Mutational analysis of a minibinder against an L,D-TPase catalytic domain-containing protein

The target is an L,D-TPase catalytic domain-containing protein from Cyanophyceae.

Target sequence: MAINYSLKTSWMVVCFGSAILWFSAVQPRLKPLSVIPKVKPKPKMAQVLPATDSLKMAIAGMSSRIVVDLSEARVYSYWGKQRIATYPVAVGQPGWETPTGTFKVLHKQLNPVWKQPITGEIIPAGPDNPLGDRWIGFWVDERHHIGFHGTDDEKLVGKAISHGCLRMRNKDIRALYNQVSLGTPVIVRP

Starting minibinder sequence: QELELIKFYKQNDDFRLFALRQGNLIYAVLQDKNTDDIYYVVTDDDDDVDDYFDQLLEFWESQ

Modelled complex:
């Protein structure tokens, strides 16, 4: 089955992470309702120390990486030798397979804006945005961007239903977003 | 003895918080991801680590 980009590259098919980043930093501070607190004595204030060179070297040997298993519809986050997270993910459907290989995080966007590829409608950041509230891009060609993003329909997470992008529950993409930096390796395996 | 990652608590674009063990000692660590500056608190009591993560976050926000 050949991928027909000309039918789908009329801007609809690849998750366009063309986020025109408009964001307002105005968030009201939410205070929890008063509950009867169980007052614990605060532990003794610890002395925060700058690290020695040997501690710095040990930590520098630890690195982040992301592994996507397309057949399991899972993403794994590693730091050092430890797998620190696992998330379900929607993957590319047959004929629109998510690219396999070794990539790196190229772009990160909070609260992306989405352009509907059929109608050209601009959908602002918010609950109706099919990208959800985070974008993490790791593959690009002339007209296509592939990455991780949230969704407005979490029931489809874990299925092979996308046109190449990796869709995550919004809670999970927010966590993954905080776990990766530009340049973090992204390994996609069948 | 080598340092082993025993708990990963939190990160964002700017920092990581995690705990390493070396023998009987536990290092609660804050790493600045932009500068590679590293700050830590050492304890021998596993039960205090979460409170030390909170103290490291307070330290970070006061910078």
């Amino acid at each position: 089955m050949a991928i027909n980009y000309s039918l789908k590259t009329s801007w609809m098919v690849v998750c366009f992470g063309s986020a025109i980043l408009w964001f307002s930093a105005v968030q009201p501070r939410l205070k929890p309702l008063s509950v009867i607190p169980k007052v614990k004595p605060k532990p003794k204030m610890a002395q925060v120390l700058p690290a020695t060179d040997s501690l710095k070297m040990a930590i520098a040997g630890m690195s982040s990486r992301i592994v996507v298993d397309l057949s399991e519809a899972r993403v794994y986050s590693y730091w050092g030798k430890q797998r620190i997270a696992t998330y379900p993910v929607a993957v590319g459907q047959p004929g629109w397979e998510t690219p396999t290989g070794t990539f790196k995080v190229l772009h990160k966007q909070l609260n992306p804006v989405w352009k509907q590829p059929i109608t050209g409608e601009i959908i602002p950041a918010g609950p109706d945005n099919p990208l959800g509230d985070r974008w993490i891009g790791f593959w690009v060609d002339e007209r296509h961007h592939i990455g991780f993003h949230g969704t407005d329909d979490e029931k489809l997470v874990g299925k092979a239903i996308s046109h190449g992008c990796l869709r995550m529950r919004n809670k999970d993409i927010r966590a993954l977003y905080n776990q990766v930096s530009l340049g973090t390796p992204v390994i996609v395996r069948p | 003895q080598e340092l082993e990652l025993i708990k990963f608590y939190k990160q964002n674009d700017d920092f990581r918080l995690f705990a390493l063990r070396q023998g009987n000692l536990i290092y609660a660590v804050l790493q600045d991801k932009n500068t590679d500056d590293i700050y830590y608190v050492v304890t021998d009591d596993d039960d205090d680590v979460d409170d030390y993560f909170d103290q490291l976050l307070e330290f970070w926000e006061s910078q």

All structures and outcomes described here are computational predictions, and none has been tested by experiment.

1. The first mutant of the starting binder is Q11→D/K33→L. Binder Q11, on strand 1, rests against target Q179, while loop residue K33 grazes target N178 and S181. The mutant is predicted to bind about as well as the starting design, which remains the running best. The pose shifts and neither new residue holds a steady target contact, suggesting that the original contacts contribute little.

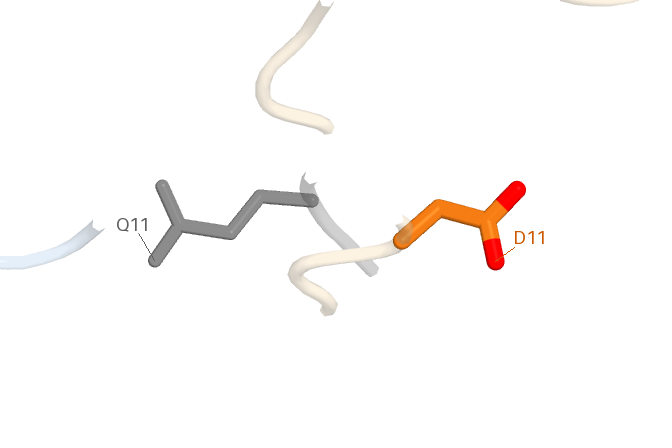
Q11→D, with the old binder laid onto the new pose, the old side chain in gray and the new in orange; target residues, blue in close-ups, are too distant to be drawn here. These views use one predicted model apiece and draw its polar contacts as dashes; only those that persist from model to model count as bonds in the text.

2. K33→I/V41→W alters the same loop position together with V41, which lies on strand 4 against target A46 and V48. Prediction classes this mutant as affinity-lowering. No reliable binding arrangement emerges. Since position 33 tolerates leucine in mutant 1, the likelier cause is tryptophan, which may be too large for the space valine occupies.

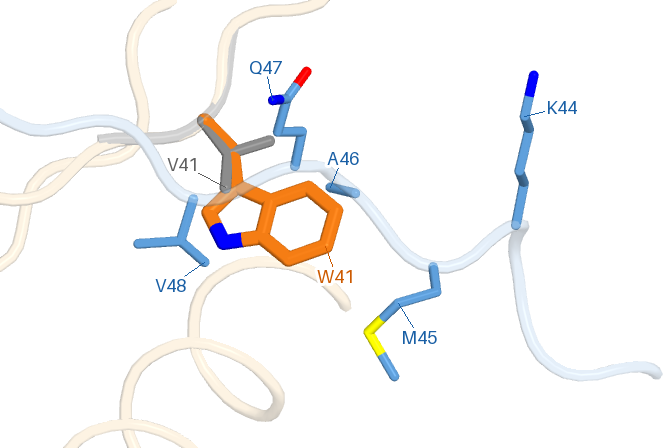
V41→W, laid onto the earlier design's pose, with target residues K44 through V48.

3. F8→L/F18→M replaces two binder rings that meet target W79; F8 also touches target I84, and F18 target I59. Checked in silico, the mutant looks like a downgrade. In a shifted pose, L8 lies against target Q179, while M18 keeps the partners of F18. Flexible methionine may fill this hydrophobic site less well than a ring, although the two mutations are not separated.

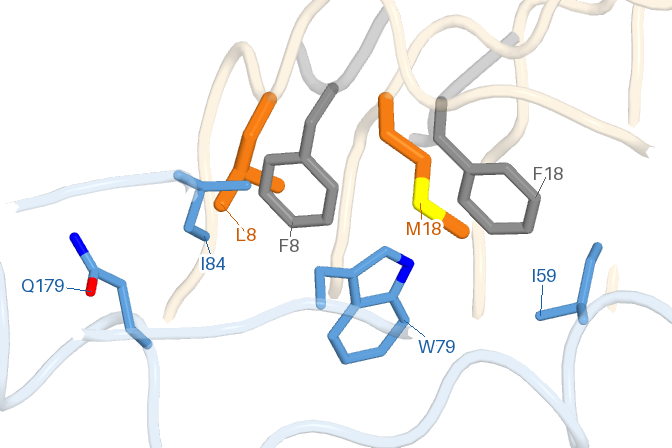
F8→L/F18→M with target I59, W79, I84 and Q179.

4. R16→M/L20→Y/Y40→F spans strands 2 and 4. Binder R16 hydrogen-bonds to target S64 and leans on target W79; L20 contacts target I59 and M62; Y40 pairs its backbone with target L49 and touches target L49, P50, A51 and L55. Predicted binding is weaker, and the binder cannot be placed with confidence. Losing the arginine hydrogen bond or crowding position 20 could be responsible.

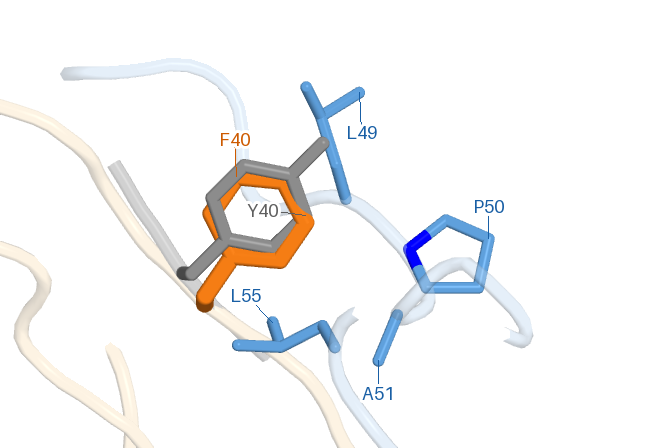
Y40→F with target L49, P50, A51 and L55.

5. Q11→E/D51→E/L56→N changes the neighbor of target Q179 and two binder helix residues, D51 against target P43 and L56 against target V48. The computed effect is affinity-lowering, with no dependable pose. Position 11 accepts an acid in mutant 1 and position 51 keeps its charge, so suspicion falls on L56→N, which puts a polar amide at a hydrophobic contact.

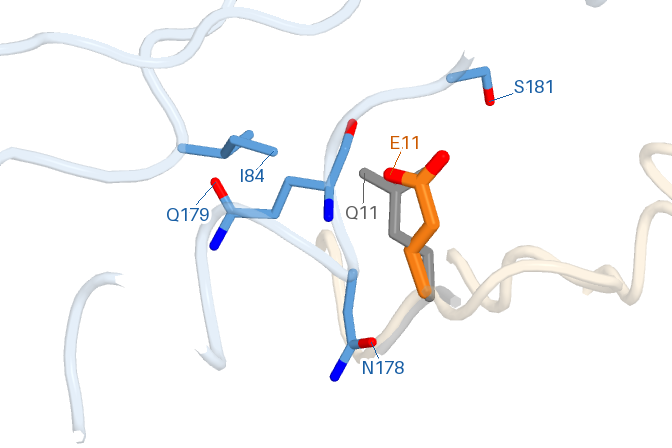
Q11→E, laid onto the earlier design's pose, with target I84, N178, Q179 and S181.

6. Q11→L/D13→F replaces the glutamine beside target Q179 and a loop aspartate that forms a salt bridge with target K108. In silico, the exchange looks neutral, and it is not carried forward. L11 touches target N178 and Q179, and F13 touches target N178. Either the salt bridge matters little or the new packing offsets its loss.

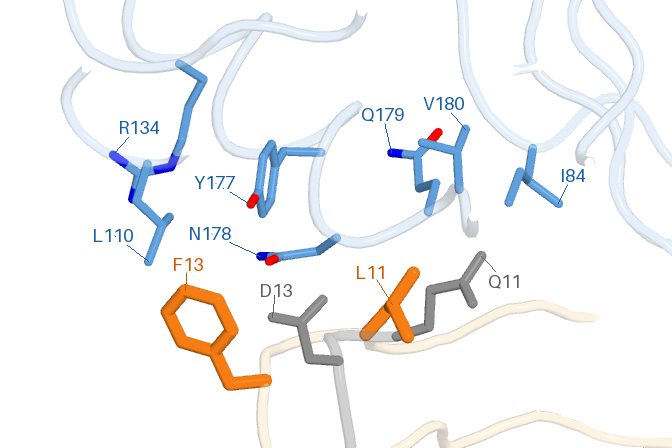
Q11→L/D13→F with nearby target residues, including I84, N178 and Q179.

7. F18→Y/V29→H/K33→R modifies the ring against target I59 and W79, a strand 3 valine that brushes target I59, and the lysine near target N178 and S181. This mutant is expected to bind less well than the running best. Its placement is uncertain. The added hydroxyl and imidazole may be costly to bury near target I59, which offers neither a side-chain hydrogen bond.

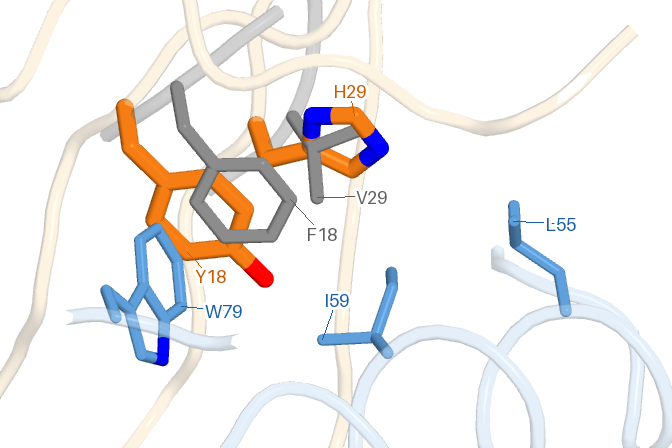
F18→Y/V29→H with target L55, I59 and W79.

8. In Q11→Y/L20→I/I38→Q, the original Q11 touches target Q179, and L20 target I59 and M62. Binder I38, on strand 4, shares a backbone hydrogen bond with target A51 and nestles against target A51, K56 and I59. The mutant is annotated as affinity-lowering by prediction. No trustworthy complex is obtained. Polar glutamine plausibly suits the largely hydrophobic site poorly, though altered branching at position 20 may also count.

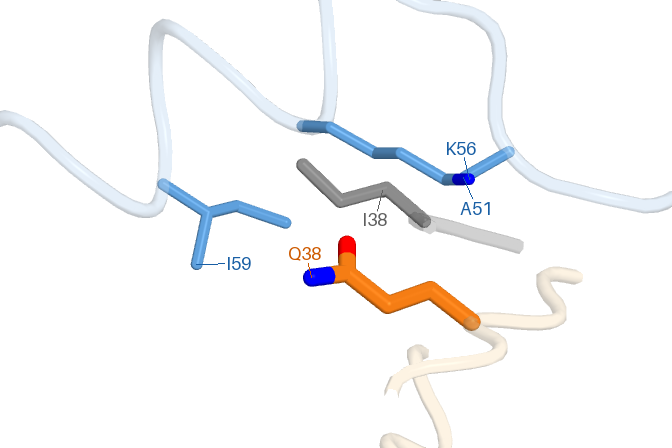
I38→Q with target A51, K56 and I59.

9. R16→L/K33→Y removes two positive binder side chains, one engaging target S64 and W79, the other skimming target N178 and S181. Evaluated computationally, it appears to be a step down. Without a credible pose, new contacts cannot be assigned. Leucine lacks arginine's reach and hydrogen-bonding groups, which may matter more than the change at the previously tolerant position 33.

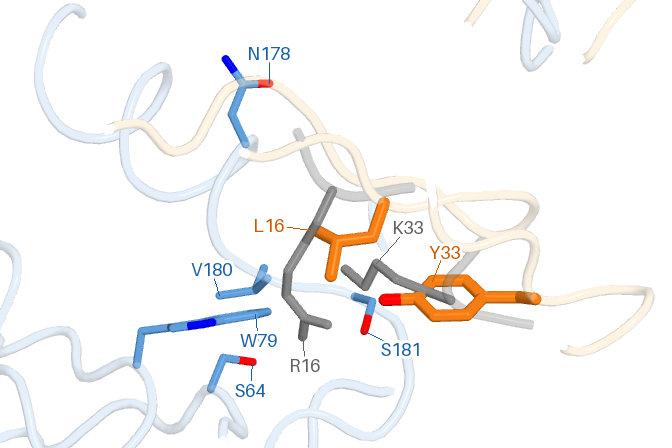
R16→L/K33→Y with target S64, W79, N178, V180 and S181.

10. D13→N/R16→F changes the salt-bridge partner of target K108 and the arginine against target S64 and W79. Modelled binding is poorer. N13 only grazes target K108, F16 retains target W79 without the S64 hydrogen bond, and binder L20 loses target M62. Because mutant 6 gives up the salt bridge without evident cost, arginine is probably the greater loss.

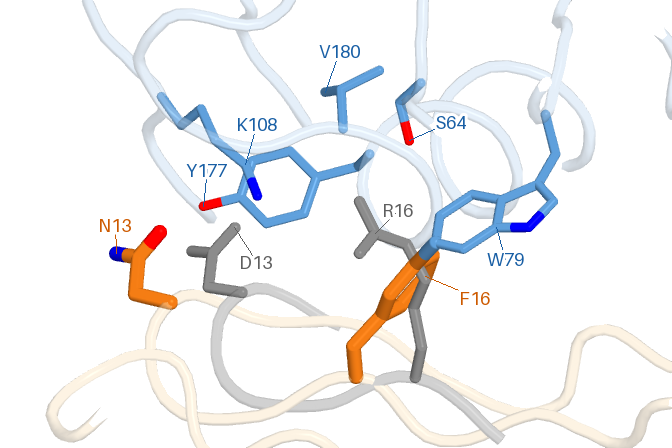
D13→N/R16→F with target S64, W79, K108, Y177 and V180.

11. L3→F is a single mutation in the binder's N-terminal loop, where leucine meets L55 and A58 on a target helix. The mutant is predicted to bind better and becomes the running best. F3 has the same partners, so the gain probably reflects a broader ring covering this hydrophobic surface more fully.

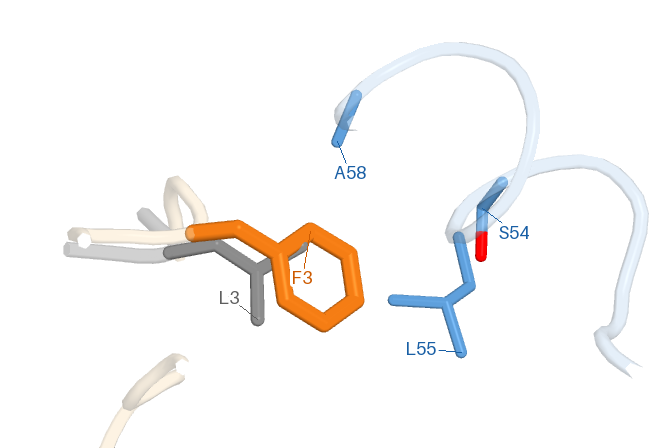
L3→F with target S54, L55 and A58.

12. D13→E/Y39→W/Y52→N is built on the F3 design. Here binder D13 lightly touches target K108 and N178, Y39 on strand 4 contacts target V48, and helical Y52 contacts target P43 and A46. Prediction marks the mutant as affinity-enhancing, and all three mutations are carried forward. W39 spans target V48, L49 and P50, whereas E13 and N52 merely brush target N178 and A46, respectively. Binder Q55 gains target V48, and D51 loses target P43. The wider reach of the indole is a plausible explanation, but its effect is not isolated.

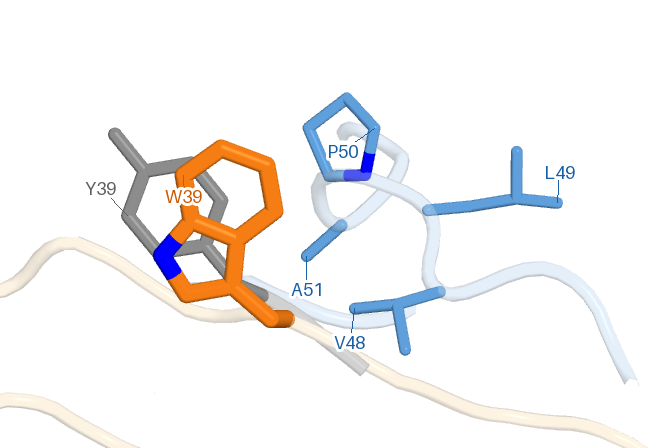
Y39→W with target V48, L49, P50 and A51.

13. R16→E/Y27→W reverses the charge of the residue lying on target W79 and enlarges a strand 3 ring that grazes target L55. Tested in silico, it looks like a large downgrade. W27 settles against target L55, but the pose moves and E16 hardly reaches target W79. Binder F8 loses target I84, and binder K33 and Q55 lose hydrogen bonds to the target backbone at N178 and A46. A short, negative side chain is likely a poor substitute for arginine beside an electron-rich indole.

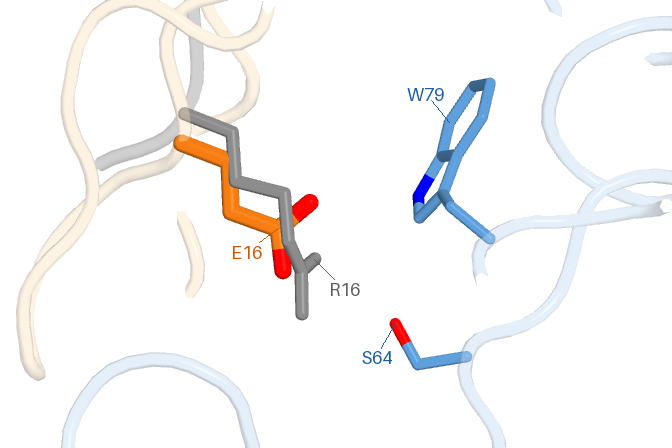
R16→E with target S64 and W79.

14. K7→Q/F8→I/I38→Y alters a marginal contact with target Q82, the ring against target W79 and I84, and the isoleucine against target A51, K56 and I59. The mutant is expected to bind more weakly. Q7 has no steady partner, and I8 keeps those of F8. Y38 preserves the backbone bond to target A51 but retains packing only with target I59, suggesting that tyrosine fits this site less well.

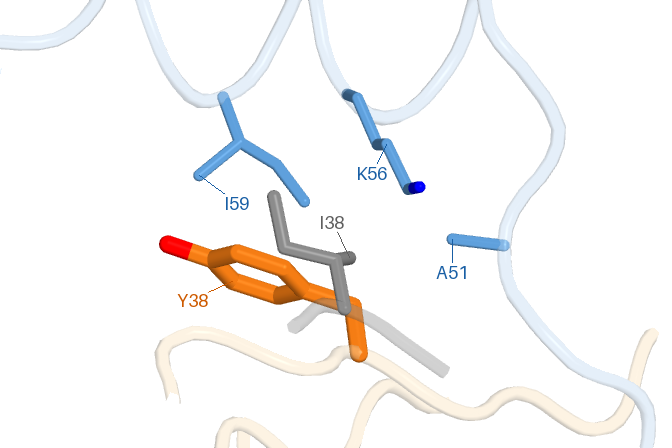
I38→Y with target A51, K56 and I59.

15. F18→L changes only the strand 2 residue that contacts target I59 and W79. The mutation is computed to be affinity-lowering. L18 loses target W79 and scarcely reaches target I59. Hydrophobicity alone therefore seems insufficient, and the size and shape of phenylalanine probably let it bridge the target's helix and strand.

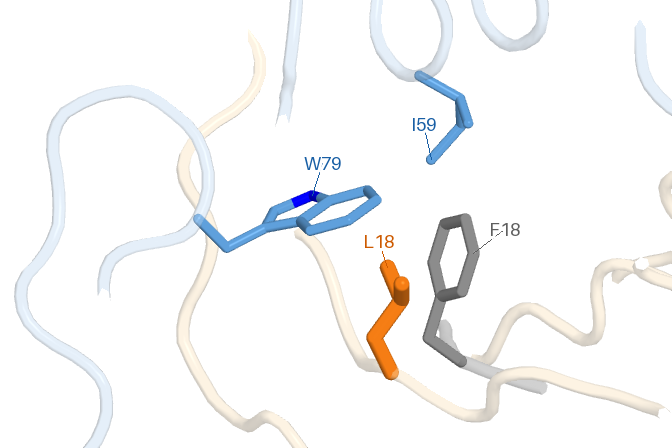
F18→L with target I59 and W79.

16. F8→V/N12→L replaces the strand 1 ring against target W79 and I84 and a loop asparagine that currently has no stable target contact. Checked computationally, it looks like an upgrade, and both mutations enter the running best. The pose shifts, with V8 still against target W79 and I84 and L12 just reaching target N178. Compact, strand-favoring valine may let the sheet settle better, but the contacts neither explain the gain nor assign it to either mutation.

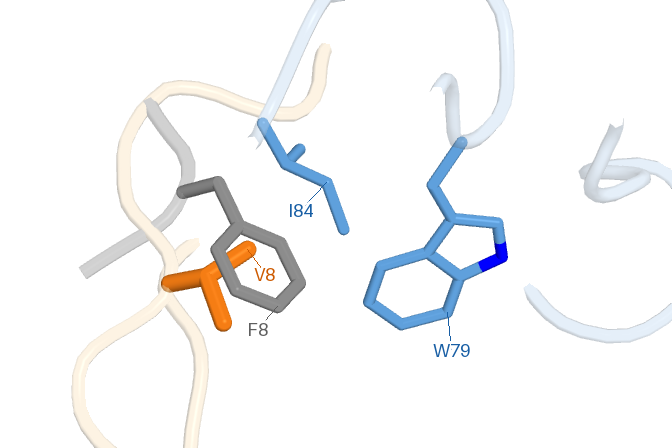
F8→V with target W79 and I84.

17. In L5→Y/R16→M/V29→K, the original L5 on strand 1 contacts target M62, W79 and Q82, R16 lies on target W79, and V29 now meets target L55. Predicted binding is far worse, and no convincing pose remains. Burying a lysine, crowding position 5 and removing the arginine could each contribute.

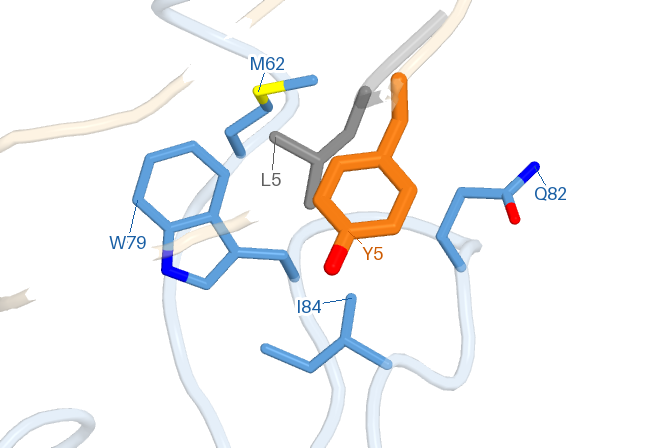
L5→Y with target M62, W79, Q82 and I84.

18. Q11→M replaces the binder glutamine resting on target Q179. The prediction classes it as affinity-preserving, and the running best is unchanged. M11 reaches target W79 and I84 as well as Q179, while the hydrogen bond to the backbone of target N178 passes from binder K33 to R16. The added packing brings no evident benefit, consistent with a permissive position.

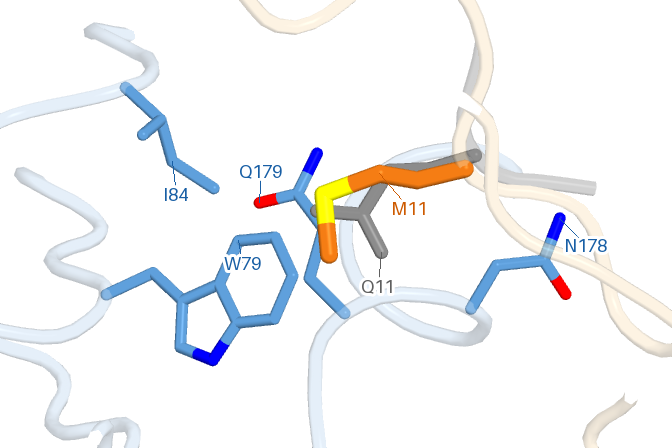
Q11→M with target W79, I84, N178 and Q179.

The best design overall is mutant 16, which carries L3→F/F8→V/N12→L/D13→E/Y39→W/Y52→N. It is predicted to bind far better than the starting design, and its interface is modelled with confidence.

Final minibinder sequence: QEFELIKVYKQLEDFRLFALRQGNLIYAVLQDKNTDDIWYVVTDDDDDVDDNFDQLLEFWESQ

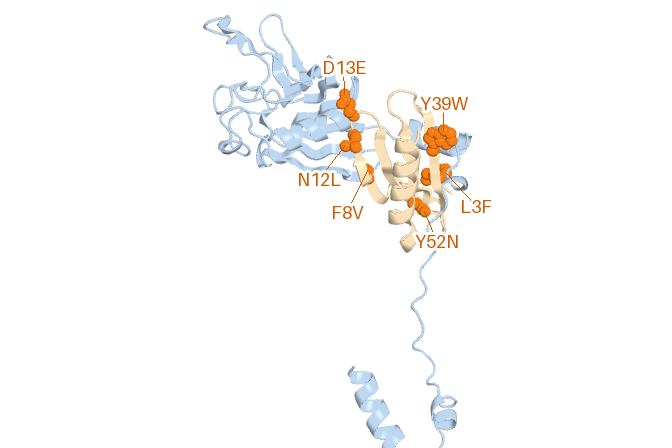
The final complex, with the target in pale blue, the binder in pale orange and side chains that differ from the start as orange spheres.

The predictions favor a binder that pairs a strand with the target's V48–A51 loop and covers the adjoining hydrophobic surfaces. Binder I38 and Y40 supply the backbone hydrogen bonds, and the favored side chains are a branched aliphatic at 38, broad aromatics at 39 and 40, and a small hydrophobe at 41. Binder Q55, L56 and F59 add packing around target V48.

Against target L55, A58, I59, M62 and W79, the clearest preferences, each supported by a single mutation, are for phenylalanine over leucine at binder positions 3 and 18. The best design keeps aliphatic residues at 5, 8, 20 and 29, with valine sufficient at 8. Arginine appears preferred at 16, since every mutant lacking it fares worse, although it is never changed alone. Binder positions 11, 13 and 33 seem more forgiving.

On the less certain evidence of combined mutations, the predictions disfavor polar or charged replacements at binder positions 29, 38 and 56, an acid at 16, and large aromatics at 5, 20, 38 and 41.